# Substitutions in a nanobody against a bacterial anti-sigma factor antagonist

Target, a bacterial anti-sigma factor antagonist: MEISEEIKGPALVMTLAGRLDSNTAPLLETRLPSRIEGNPATVIDLSQVSYVSSAGLRILLKGAKVAKASGNRLALCGLAPSVREVFDISGFTAIFAIEPDLVSALAAVG

Starting nanobody, numbered sequentially rather than by an antibody scheme: EVQLLESGGGEVQPGGSLRLSCAASGFTFPPDEMSWYRQAPGKQREWVSTIKVNGKAYYAESVKGRFTISRDNAKNTLYLQMSSLRAEDTAVYYCAARRYLTFGPGLAPADSIIYWGQGTLVTVKP

Co-folded model of the target and the binder:
Amino acid sequence: MEISEEIKGPALVMTLAGRLDSNTAPLLETRLPSRIEGNPATVIDLSQVSYVSSAGLRILLKGAKVAKASGNRLALCGLAPSVREVFDISGFTAIFAIEPDLVSALAAVG
Amino acid sequence: EVQLLESGGGEVQPGGSLRLSCAASGFTFPPDEMSWYRQAPGKQREWVSTIKVNGKAYYAESVKGRFTISRDNAKNTLYLQMSSLRAEDTAVYYCAARRYLTFGPGLAPADSIIYWGQGTLVTVKP
């Protein structure tokens, strides 16, 4: 899994590519909390993510908790249908602000 | 009715300083975030700085160390202290205020309203 970062105004865009599973989730875990704390808004772009495991969901949930504690905005975007289904079944769609694409997510977070 | 009114713009020499103010009215509670944006001629509007209601401040890299954002929640006023001004800082500066509307379960703000001021011009002389 690869992580790239780009500043778009007040938002940090973290683009993930590949699989977010137990082997790769630690890469996100070392970055995501500090990035959310350090920026007024963060967008996690999942459009290039083919698979999310329970370990991946736990790291995203940790990110949501950090965003709540800091008062900073967090959005996800670009969920593939198979990834969206995992979020739906797990109840995670109710936890996150989810937009269809990066443009919509950037508009939502500002 | 929410209104944001910027003031303090003007002409300044390179290396000089200016202080911008934005008077906010019509809020029952202090806005959750207040920000400065700027738009130079022919360019897209760009984010400059944000301050949260709790006072935590964030800056675009291009202004970090030169600009200081602050807010007075009792007066509902936002400030931007600008120093070491450069030609590239020439722009119309806009005040913005954000009010959070909804939160997801256990999540940070999921929806908000953003209000804009009319802008104040800052010109850094060549």

However plausible they seem, the structures and binding effects here are computed, not measured.

## CDR3 and CDR2

Q: In the binder's CDR3, A108 rests against target A67 and A110 grazes target A97. What does A108V+A110V do?

A: It gives a predicted loss. V108 only brushes target L74, and V110 has no lasting contact, although binder Y37 gains a hydrogen bond to the target's G110 backbone. Branching may fit poorly at either position.

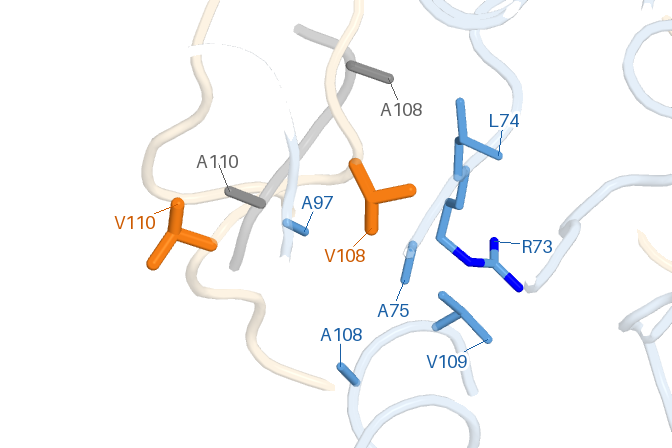
A108V+A110V near target L74 and A97, with old side chains gray, new ones orange and target residues blue. Each close-up shows one of several predicted models, with close polar atoms joined by dashes; the text follows the consensus of the predictions, so the two can differ.

Q: K52 in CDR2 lies against target P40 and N72, hydrogen-bonding to N72 and the G71 backbone. What happens when it changes along with binder A110, in K52L+A110F?

A: The predicted loss is large, with no reliable bound structure. Leucine cannot make lysine's side-chain hydrogen bonds, but the bulky phenylalanine could also be responsible.

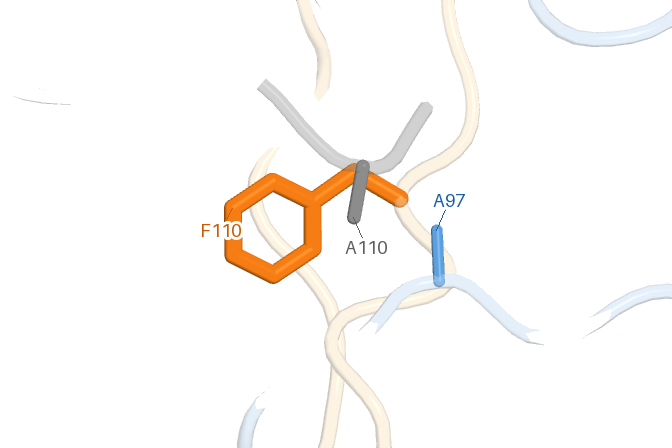
A110F beside target A97.

Q: R98 in CDR3 leans on target R73, although both are positively charged. How does R98H fare?

A: It is predicted to be very harmful, and the binder's placement becomes uncertain. Arginine's long side chain may provide packing that outweighs the repulsion.

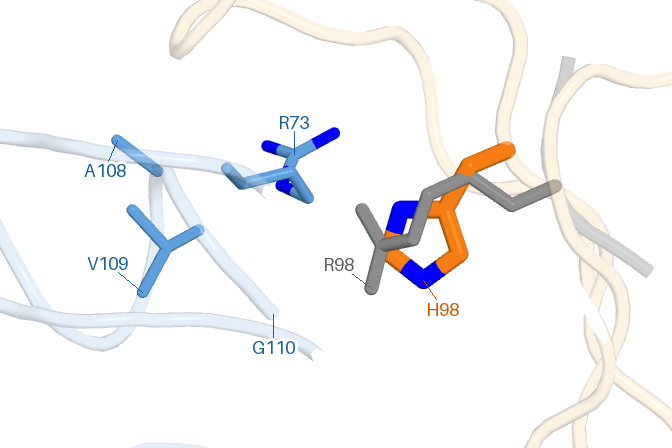
R98H with target R73, A108, V109 and G110.

Q: Y58 in CDR2 covers target G38, N39 and P40 and hydrogen-bonds to N72. What follows when Y58F removes its hydroxyl?

A: Predicted binding hardly changes, and the parent sequence stays. The hydrogen bond goes while the packing survives, suggesting that the ring does the useful work.

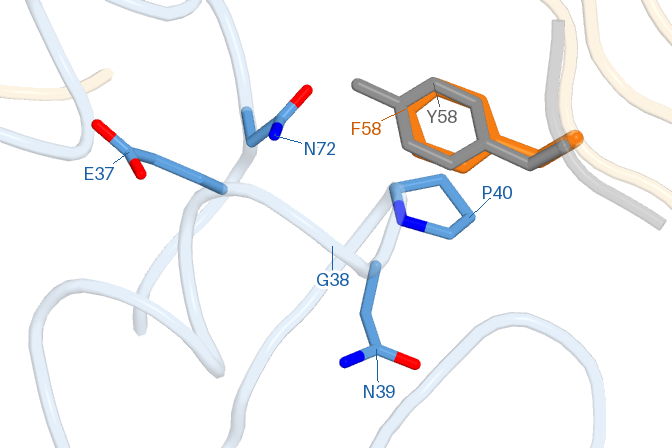
Y58F with target G38, N39, P40 and N72.

Q: D111 in CDR3 has no stable partner on the target. What comes of reversing its charge with D111R?

A: A predicted gain, so R111 enters the parent sequence. It just reaches target A108, while binder P109 gains contact with target G71 and a backbone hydrogen bond with L74. The benefit may come from a better-seated loop.

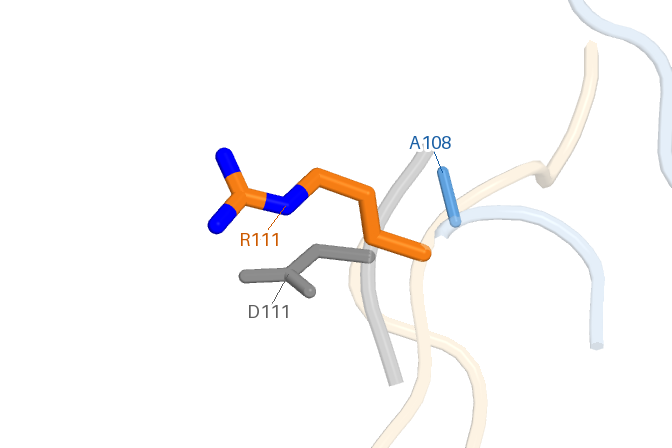
D111R near target A108.

Q: Binder Y58 keeps its contacts and now also hydrogen-bonds to the target's E37 backbone, while T102 in CDR3 touches nothing consistently. What about Y58F+T102P?

A: The pair is predicted to be harmless, but is not kept. F58 retains only the ring contacts, and P102 finds no partner. Binder L107 gains contact with target A94, while binder K52 loses its hydrogen bond to target N72, changes that may offset each other.

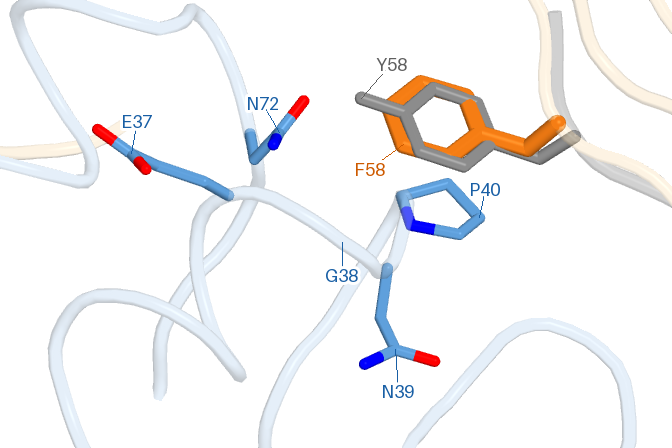
Y58F with target E37 through P40 and N72.

Q: G106 in CDR3 skims target K68 and I95. What if it changes together with binder Y58, in Y58F+G106Q?

A: The result is a large predicted gain, and both substitutions join the parent sequence. F58 keeps the ring contacts. Q106 lies across target F96 and A97, and the backbones of binder Q106 and L107 hydrogen-bond to those of target A94 and I95. Binder P105 and R111 settle against target A94 and A108 respectively, though binder P109 leaves target G71. Since Y58F alone is neutral in the starting nanobody, G106Q is the likelier cause, but it is never tested alone.

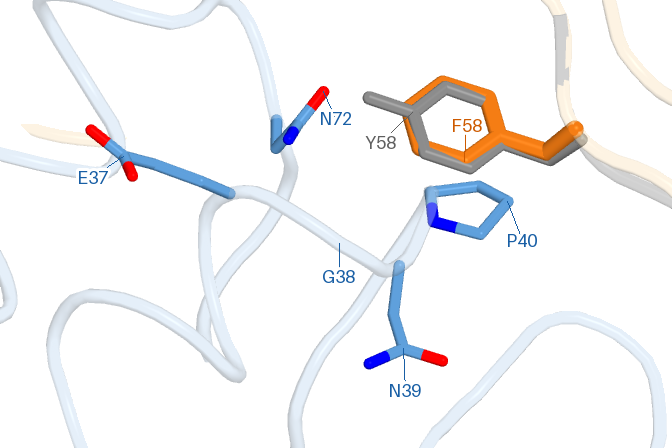
Y58F beside target E37 through P40 and N72.

## CDR3 and the salt bridges

Q: Binder L107 contacts target A64 and I95, and binder P109 contacts target R73. Their backbones bond to target I95 and L74 respectively. How does L107F+P109Q do?

A: This variant is predicted to be very harmful. F107 still touches I95, Q109 makes only glancing contacts, and both backbone bonds disappear, as does the one from binder Q106. Either substitution may dislodge the loop.

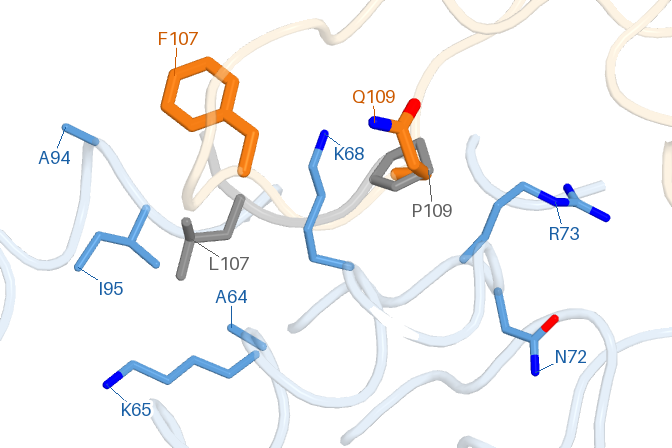
L107F+P109Q with target A64, K68, R73 and I95.

Q: Binder Q106 lies over target F96 and A97 and pairs with the A94 backbone. What is the effect of Q106F?

A: A large predicted loss. F106 contacts target A94 and I95 instead, and binder positions 106 and 107 lose their backbone bonds. Although this patch is hydrophobic, a rigid ring seems unable to sit where flexible glutamine does.

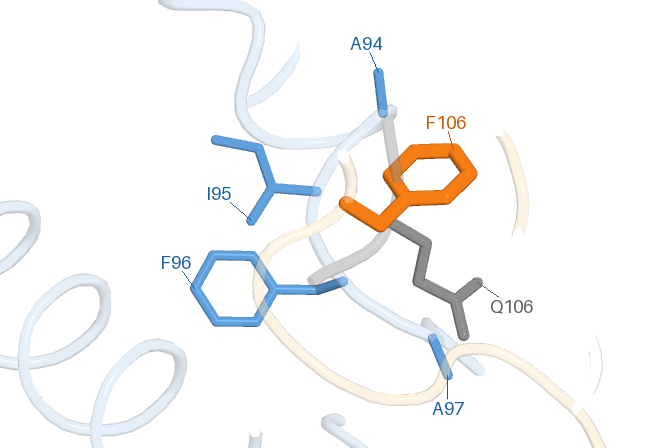
Q106F with target A94 through A97.

Q: E33 in CDR1 forms a salt bridge with target R73. Binder R111 now forms another with target E99, besides touching target A108. What does E33L+R111D do?

A: Predicted binding falls sharply, and no dependable complex emerges. Neither salt bridge can form, and aspartate may repel E99, but the two effects cannot be separated.

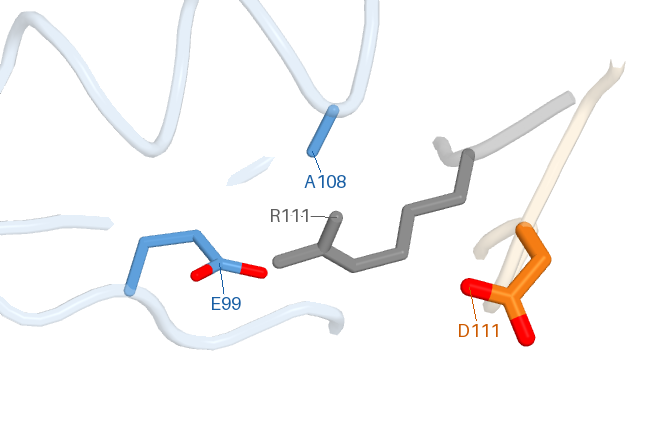
R111D with target E99 and A108.

Q: P105 in CDR3 sits against target A94. What happens with P105L?

A: It is predicted to be harmless and is not adopted. Leucine keeps the A94 contact, so proline's ring seems dispensable. Binder A110 gains contact with target A75, while binder P109 parts from target R73.

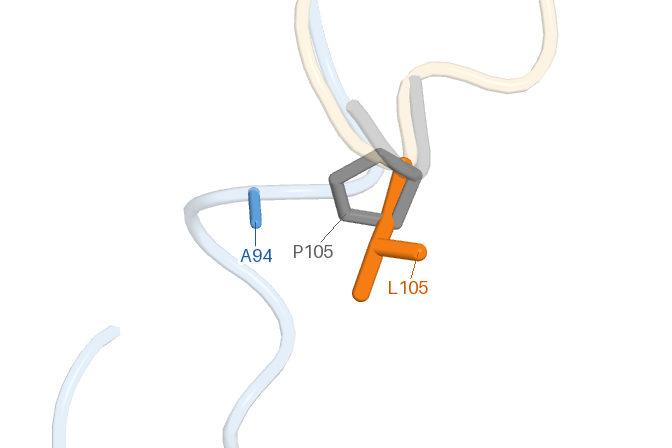
P105L beside target A94.

Q: And P105V, which puts a branched side chain at that same contact?

A: The prediction is essentially unchanged, and proline stays. Valine also meets target A94, suggesting that several nonpolar shapes can serve here.

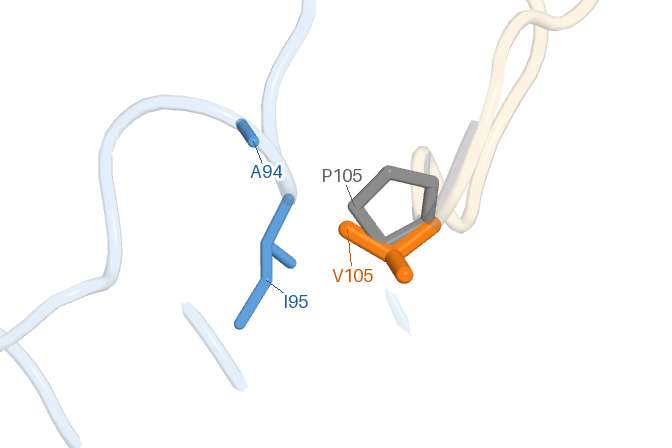
P105V with target A94 and I95.

Q: Binder R111 reaches target E99 and A108. How does the small, uncharged R111S compare?

A: It brings a large predicted loss. Serine holds no lasting contact, though binder L107 picks up target K68. This single substitution suggests that arginine's reach and positive charge matter here.

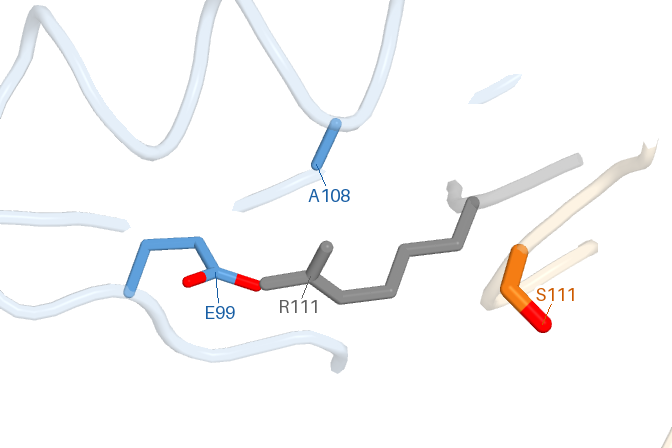
R111S with target E99 and A108.

## Around target P40, R73 and A97

Q: Binder K52 nestles against target P40 and N72, near R73, hydrogen-bonding to N72 and the P40 and G71 backbones. What does K52Y do?

A: Tyrosine is predicted to be very harmful, leaving no trustworthy binding geometry. Lysine's slender chain and amino group probably satisfy several hydrogen-bond acceptors in a way that a ring with one hydroxyl cannot.

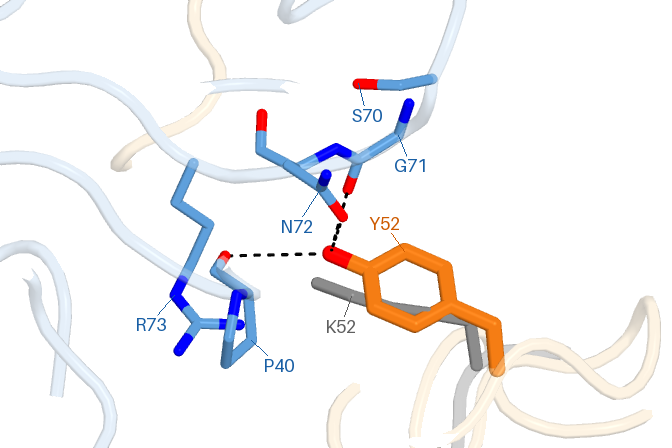
K52Y with target P40, G71, N72 and R73.

Q: Binder A110 lightly brushes target residues including L74, A75 and A97. What comes of enlarging it with A110I?

A: A large predicted loss follows. Isoleucine presses against target F96 and A97, while binder Q106 loses A97 and the backbone bonds at binder 106 and 107 break. The added bulk appears to displace more valuable interactions.

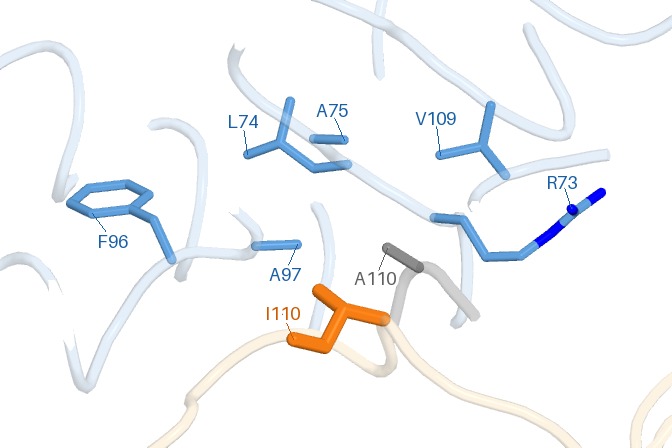
A110I with target L74, A75, F96 and A97.

Q: Y100 in CDR3 lies against target R73 and hydrogen-bonds to the G71 backbone. How does Y100F fare?

A: It is predicted to be harmless, and the parent sequence stands. The ring still meets R73 without the hydrogen bond, so the hydroxyl seems to add little.

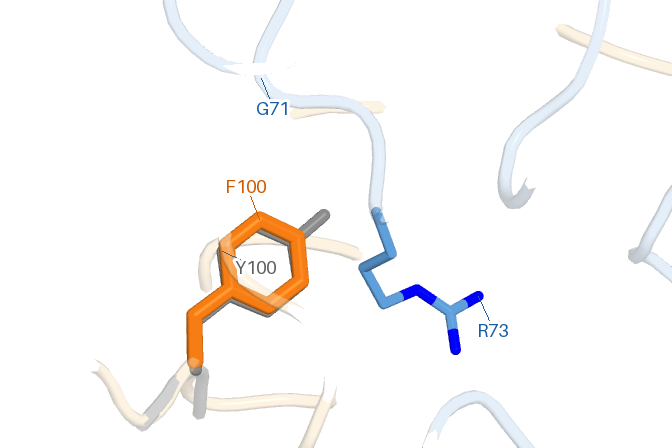
Y100F with target G71 and R73.

Q: Binder Q106 engages target A94, F96 and A97, while binder A110 makes only light contacts. What about Q106F+A110P?

A: The predicted loss is large. F106 merely grazes target K68 and I95, P110 has no stable contact, and binder T50 and K52 each lose an interaction with target P40. Q106F alone is already very harmful in prediction, so proline's share is unclear.

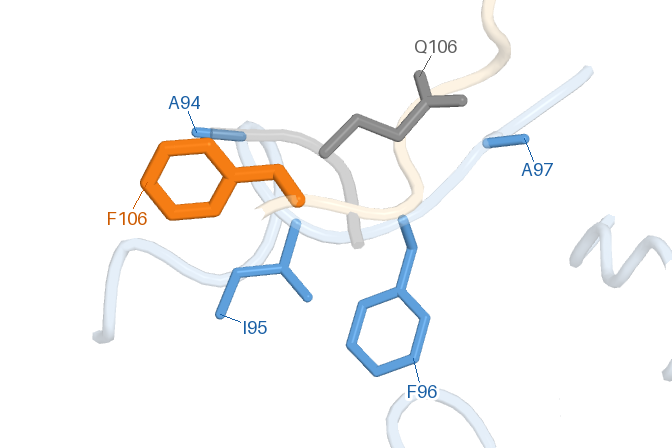
Q106F beside target A94, I95, F96 and A97.

Q: T50 in CDR2 touches target P40. What happens when it changes along with the binder glutamine lying over target F96 and A97, in T50V+Q106Y?

A: The pair is predicted to be harmful, despite new contacts elsewhere. V50 keeps P40, but Y106 gives up glutamine's interactions and only skims target A64 and K68. The aromatic ring is the likelier cause, though neither substitution is isolated.

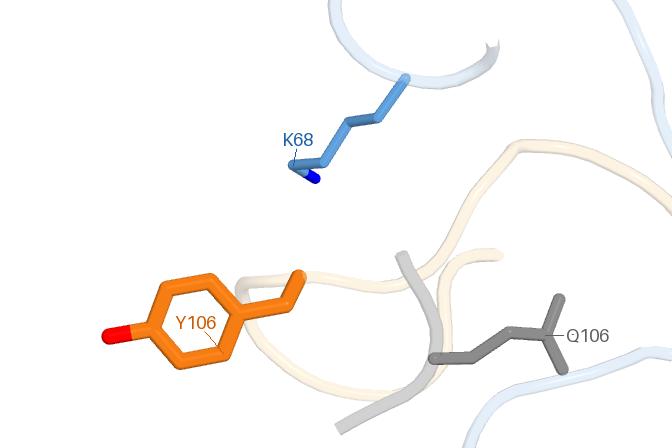
Q106Y near target K68.

## The whole interface

The best design carries Y58F+G106Q+D111R, with a confidently modelled interface and a large predicted gain over the start.

Final nanobody: EVQLLESGGGEVQPGGSLRLSCAASGFTFPPDEMSWYRQAPGKQREWVSTIKVNGKAFYAESVKGRFTISRDNAKNTLYLQMSSLRAEDTAVYYCAARRYLTFGPQLAPARSIIYWGQGTLVTVKP

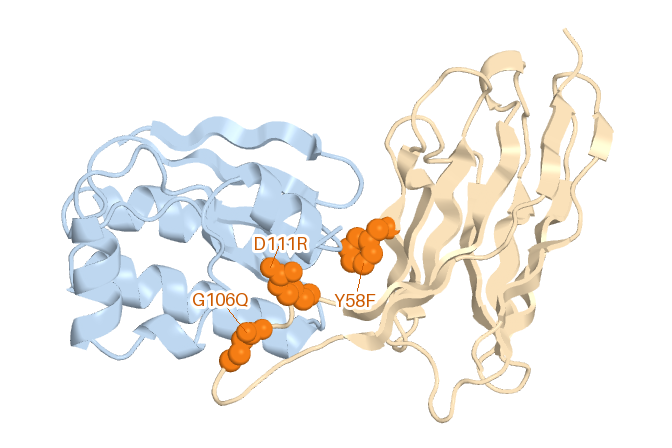
The final complex, with the target pale blue, the binder pale orange and the changed side chains as orange spheres.

The predictions favor a CDR3 whose backbone at 106, 107 and 109 pairs with that of target A94, I95 and L74. Glutamine at binder 106 and a small alanine at 110 appear to support this arrangement, and L107 and P109 are best kept, though they are only tested together. Binder 111 favors arginine, which can reach target E99.

Around target P40 and R73, the predictions favor binder K52 and R98, despite the like charge nearby, along with the E33 salt bridge, whose separate worth is untested. Framework W47 against target G9, P10 and P40, and binder K56 at the target's E37 backbone, are never varied. Tyrosine or phenylalanine serves at binder 58 and 100, and proline, leucine or valine at 105.

The changes to avoid, by these predictions, are aromatic rings at binder 52 or 106, extra bulk at 110, and shorter replacements for the arginines at 98 and 111.